A tryptophan sits among the helices of the binding site on this target, a PaaI family thioesterase from an unclassified Sphingomonas. Facing it is a 64-residue minibinder with three helices. The structures here are modeled, and every effect on binding is a prediction, not a measurement.

The target sequence is MNTSPDPQLVRAALEQVSASQGFNAWLKVGIVDLHTDGVTIEVELRAELSQHHGAAHGGIVGALADTAASWAAATVAGDVRTASYTIHFLKAARGTRLRAVGTVLKAGRRQVSVEVKVHAGDGGDDWGAPVAVMLASVAPVAN

The binder starts as MYEQIKEIVKQFLEFDVFKTERNRETVEKALDILQNHESFEDLSDEEKNIVLRALIIIKAHLNQ

That tryptophan is the target's W71. Each round mutates the parent sequence, meaning the best binder so far. Residues belong to the binder unless marked as the target's.

Does R22G/R53Y/I58L compromise binding? It doesn't; predicted binding strengthens, and this becomes the parent sequence. G22 gives up arginine's hydrogen bonds to the target backbone, Y53 adds a contact with target A74, and L58 stays against target V10. Shedding two flexible, charged side chains may help, but no single mutation can claim the gain.

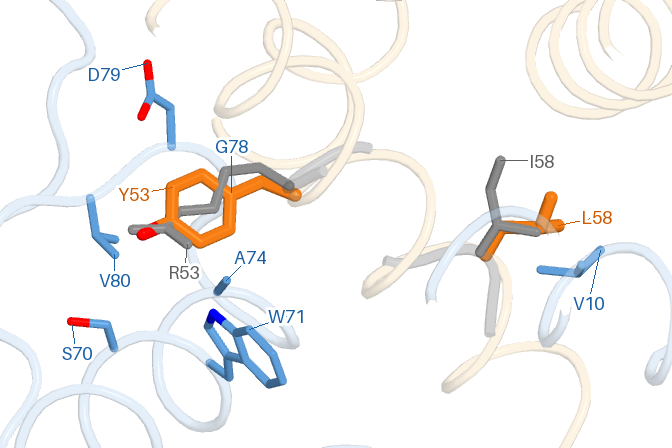
R53Y and I58L, with old side chains gray, new ones orange, and target residues including V10, A74 and D79 blue. These views use one predicted model apiece and draw its polar contacts as dashes; the discussion ignores those that don't recur across predictions.

Does E25R/I50M/I57L improve the fit to the target? No, predicted binding is about unchanged, and the parent sequence stays. R25 reaches target N143, M50 meets target D79 and L57 adds target V76, but nearby losses may offset these gains.

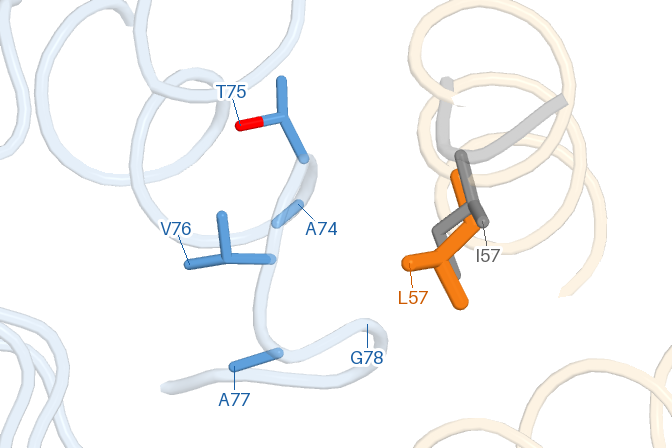
I57L beside target V76 and G78.

What does K48Q/I56V do to binding strength? Predicted strength falls sharply. Q48 loses lysine's hydrogen bond to the backbone of target S20, and the shorter V56 no longer reaches target A74. Either could loosen the third helix's hold.

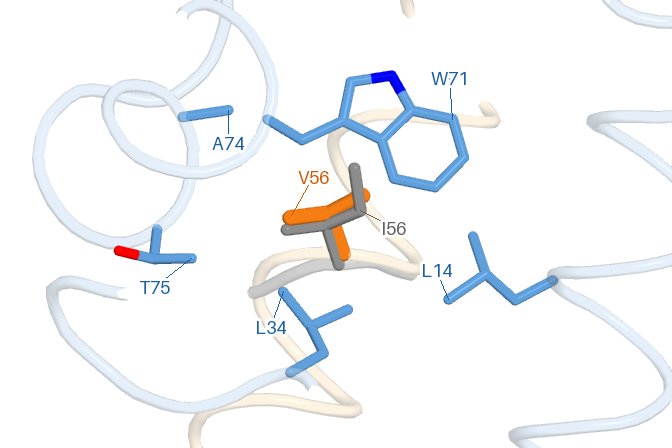
I56V among target L34, W71, A74 and T75.

Is binding compromised by M1I/N23V? Yes, it is predicted to weaken. Valine's side chain cannot replace asparagine's hydrogen bonds to the target backbone at T75, A77 and G78, and I1 loses touch with target A12.

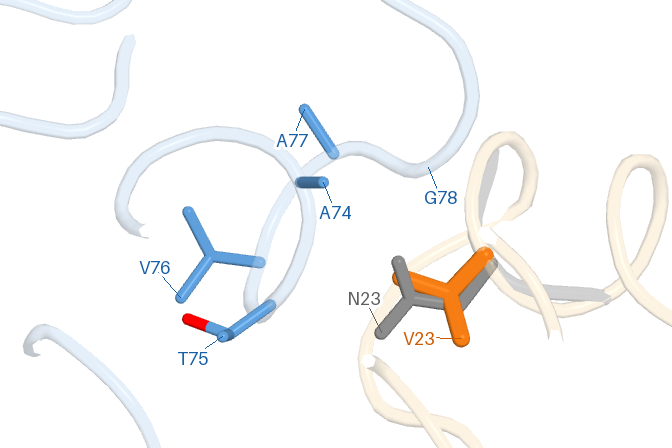
N23V beside target residues A74 to G78.

Does L52Q/L55I/L62F make the surfaces more complementary? No, modeled binding is far worse. Q52 gains hydrogen bonds to target S18 and Q21 but abandons target L14 and V17, probably a poor trade on an oily surface. I55 keeps its partners, while F62 leaves target V10 for the target's N-terminus.

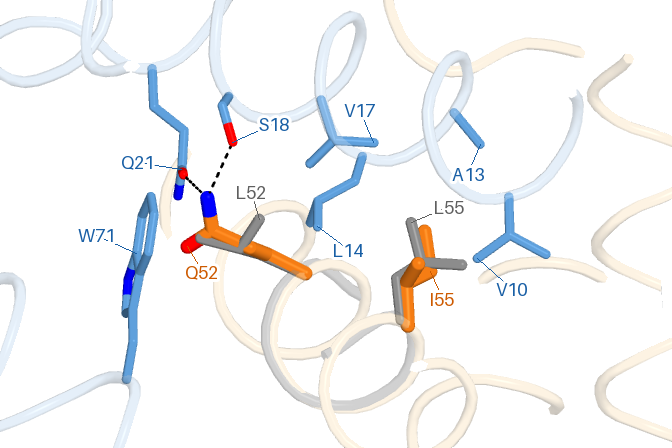
L52Q and L55I near target A13, L14, V17 and W71.

How does N23G/L52I affect binding strength? The prediction hardly moves, so neither mutation is kept. I52 retains target L14, V17, S18 and W71, suggesting that another hydrophobic shape can serve. G23 loses asparagine's hydrogen bonds, and the contacts don't explain why that is tolerated.

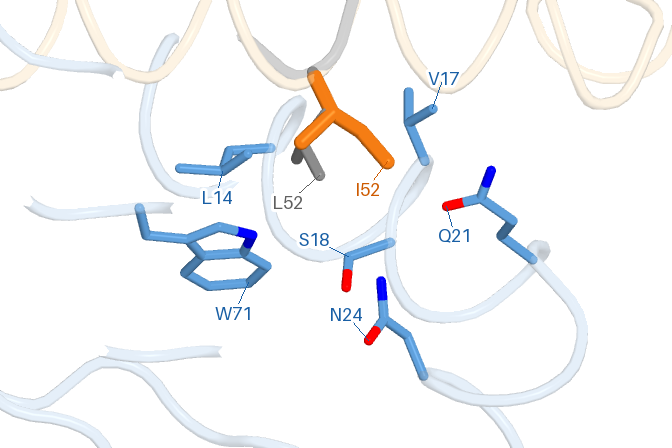
L52I facing target L14, V17, S18 and W71.

Does F40P/L62T weaken binding? Yes, in the model it does. The loop residue F40 covers target Q16 and V17, and L62 covers target P5 and V10. Neither smaller replacement holds a lasting contact, so lost packing is the likely cost.

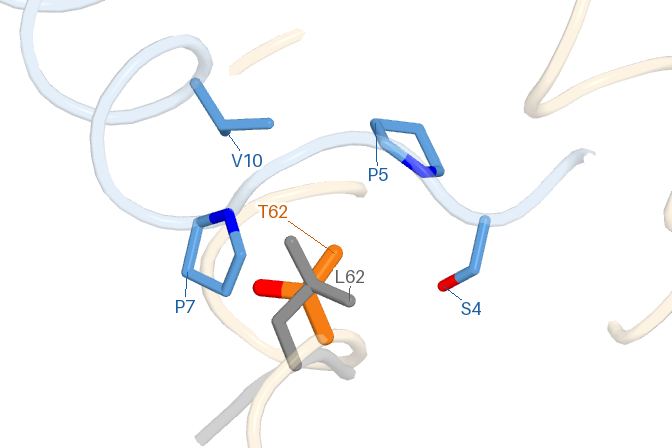
L62T near target P5, P7 and V10.

Is the interface better matched with E25S/L55Q? No, predicted binding worsens greatly. S25 gains a hydrogen bond to target N143, while Q55 shifts from target A13 and L14 to target L14 and V17. Those hydrocarbon side chains offer an amide no bonding partner, which may explain the drop.

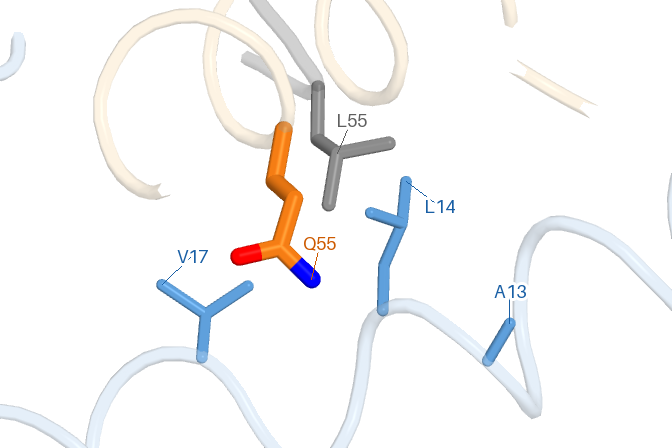
L55Q against target A13, L14 and V17.

What is the impact of I5V/L52Q? Predicted binding strength decreases. The shorter V5 loses target L9 and only grazes target A13. Q52 again exchanges hydrophobic packing for hydrogen bonds, casting further suspicion on glutamine here, though it has not been changed alone.

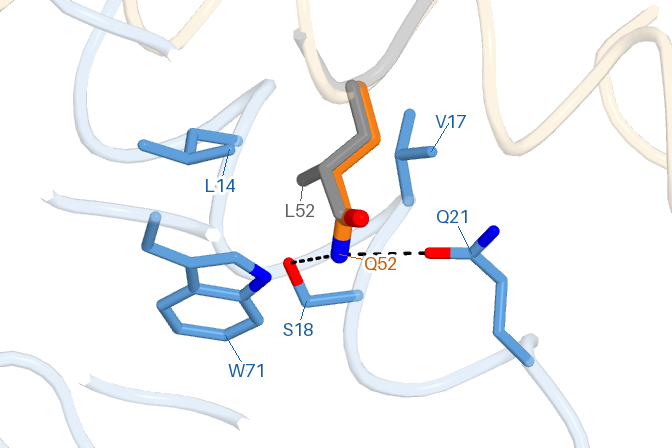
L52Q among target L14, V17, S18, Q21 and W71.

Does Q4E/K19P/G22R compromise binding? Yes, computed binding suffers. E4 still meets target L9, P19 loses target T36, and R22 recovers its hydrogen bonds to the target backbone at A77, D79 and V141. Together with the first round, this hints that those bonds don't repay the cost of holding arginine there.

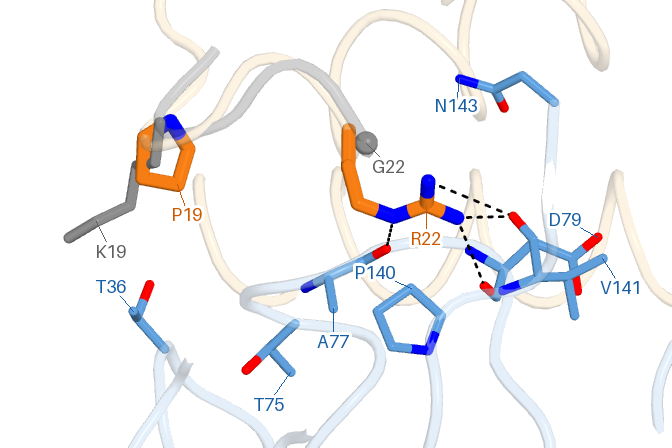
G22R and K19P near target T36, A77, D79 and V141.

Does E41F/D45Y improve complementarity? No, expected binding stays about level, and the parent sequence stands. Y45 settles against target Q21, but F41 finds no stable partner. An aromatic ring presumably adds little without a surface to cover.

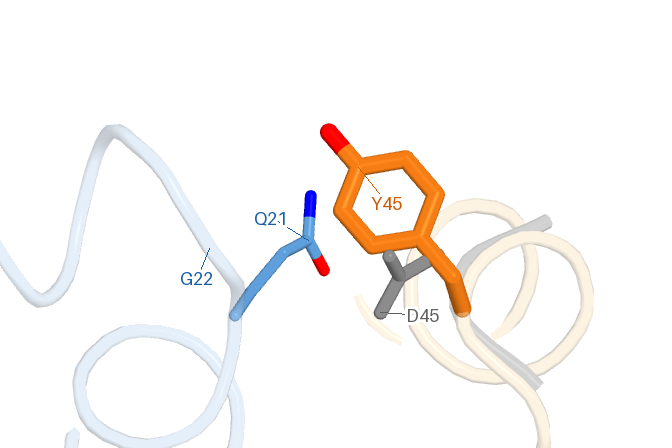
D45Y beside target Q21 and G22.

What happens to binding strength with F15Q/I57Q? It is predicted to decrease. Q15 loses target N2. Q57 still rests on target G78, but T20 and N23 lose hydrogen bonds to the nearby target backbone, so the polar replacement may unsettle this patch.

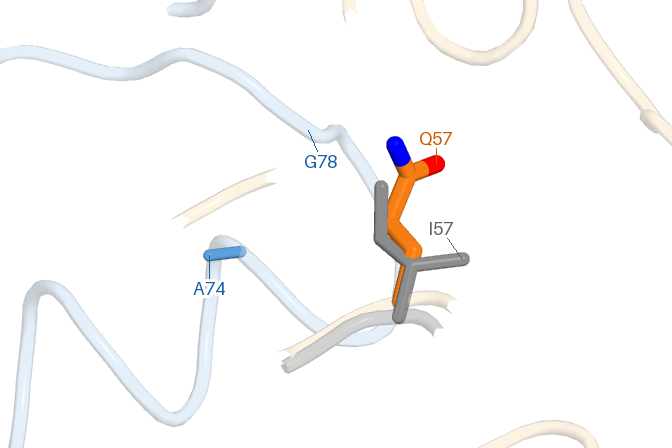
I57Q beside target A74 and G78.

Does I8M/F40W harm binding? No, modeled binding is essentially intact, though the pair is not kept. M8 adds target V10, while W40 keeps target V17 and loses target Q16. Both remain hydrophobic, which may be enough.

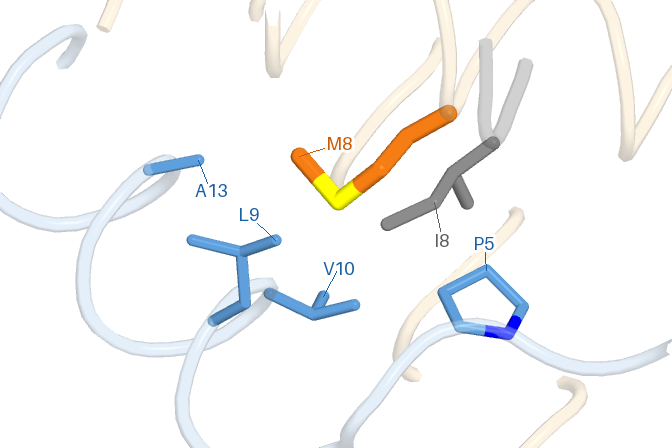
I8M near target P5, L9 and V10.

Does E41D/I57V/N63D give a better fit? No, predicted binding is much the same, and the parent sequence remains. D41 has no lasting contact, V57 draws back from target G78, and D63 loses a hydrogen bond to the backbone of target L34. These contacts seem dispensable.

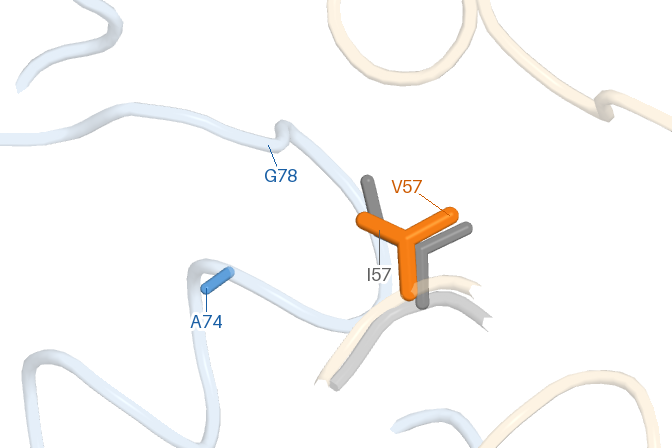
I57V beside target A74 and G78.

How does binding strength respond to L52F/K59L? Predicted strength increases, and both mutations join the parent sequence. F52 presents a larger, aromatic surface to the same target residues, L14, V17, S18 and W71. L59 removes a charge beside target V10 and L34 and adds target P7 and R11. Either or both may improve hydrophobic burial.

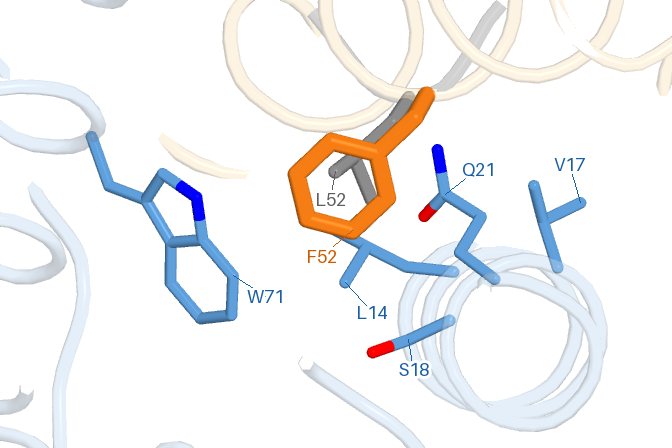
L52F facing target L14, V17, S18 and W71.

Is N23Q/I57V detrimental to binding? It isn't; computed binding strengthens, and the pair is carried forward. The longer Q23 keeps the hydrogen bond to the backbone of target T75 and lies against target V76 and A77, while V57 again withdraws from target G78. Since I57V appeared in a neutral round, Q23 is the likelier contributor, though the background differs.

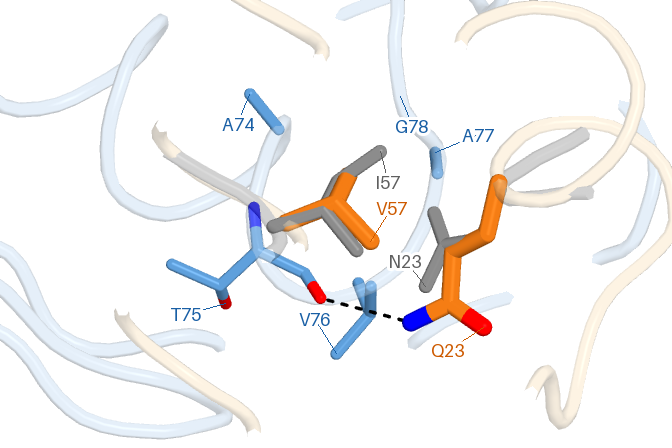
N23Q and I57V along target residues A74 to G78.

Does D32E/Y53N/L58I improve the match between the surfaces? No, predicted binding is about unchanged, so the parent sequence holds. E32 stays off the interface, I58 touches target V10, and N53 trades target W71 and V80 for contact with target G78 and a hydrogen bond to target D79. Tyrosine therefore seems optional here.

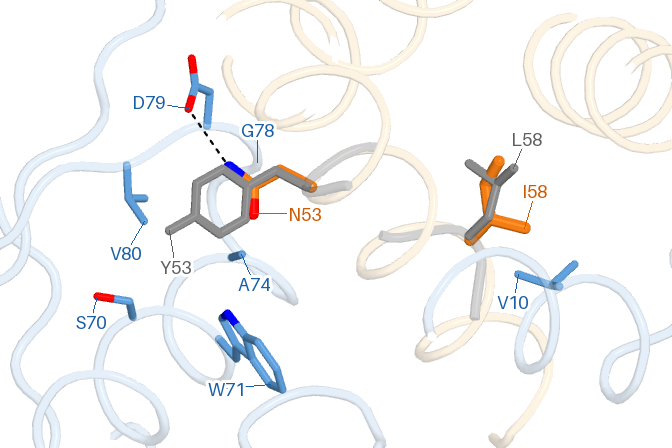
Y53N and L58I near target V10, W71, D79 and V80.

What effect does E21W/Q23N have on binding strength? It decreases in the model. W21 reaches target R109, and N23 bonds to the target backbone at V76, A77 and G78 instead of T75. This fits a preference for glutamine, although the tryptophan could also be responsible.

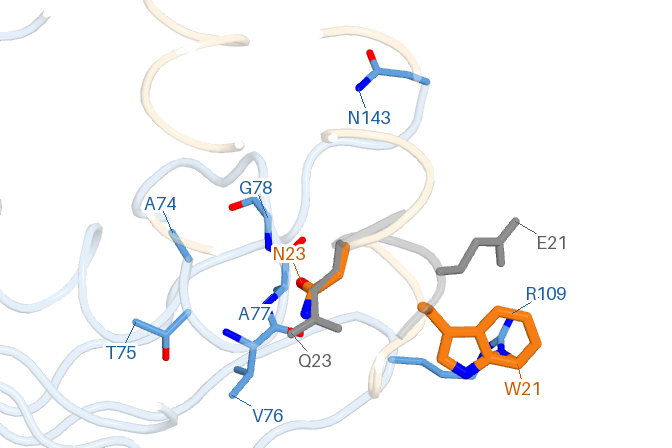
Q23N and E21W near target T75 to G78 and R109.

Does K48F/I56F compromise binding? Yes, predicted binding is severely weakened. F48 keeps lysine's neighbors but cannot make its hydrogen bonds to target S20. F56 gains target L14 while losing target A74 and T75, suggesting that the ring fits this space poorly.

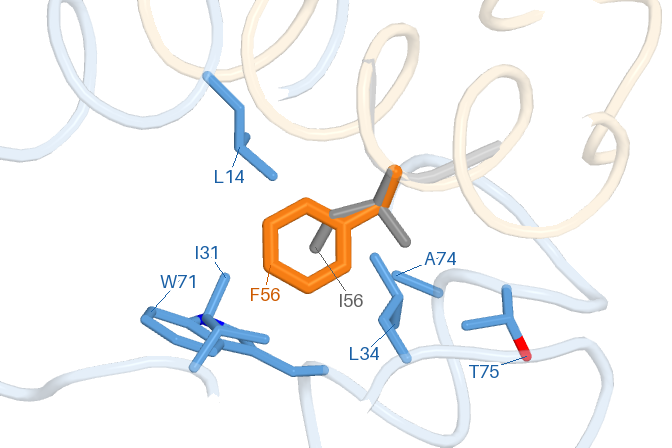
I56F among target L14, L34, W71, A74 and T75.

The best design thus carries R22G/N23Q/L52F/R53Y/I57V/I58L/K59L. It is predicted to bind far better than the start, with a confidently modeled interface.

Its sequence is MYEQIKEIVKQFLEFDVFKTEGQRETVEKALDILQNHESFEDLSDEEKNIVFYALIVLLAHLNQ

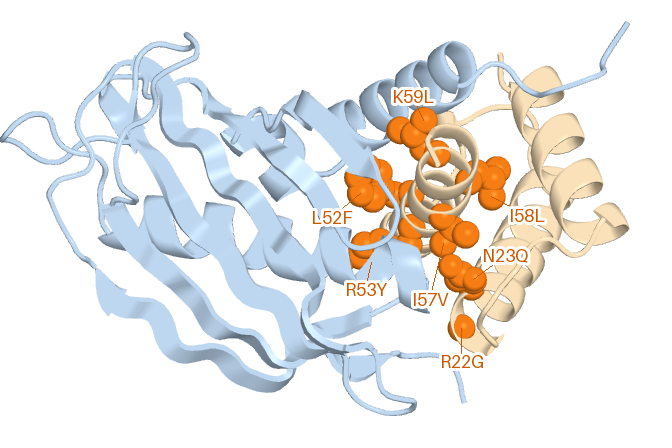
The final complex, with the target pale blue, the binder pale orange, and side chains that differ from the start as orange spheres.

What, then, does this target want? Because mutations come in groups, each preference is an inference. The predictions favor a hydrophobic face on the binder's third helix: phenylalanine at 52 against target W71 and V17, leucines at 55, 59 and 62 along the target's P7 to L14 stretch, and isoleucine at 56 among target L34, W71 and A74. Hydrophobic side chains at binder positions 5, 8 and 40 flank that face.

At the edges, the predictions favor long polar side chains, K48 bonding to target S20 and Q23 to the backbone of target T75, along with glycine over arginine at 22. Positions 41, 45, 53 and 58 appear tolerant, and 57 accepts several aliphatic residues. The predictions disfavor glutamine at 52, 55 or 57, either valine or phenylalanine at 56, and trading hydrophobic packing at the center for extra hydrogen bonds.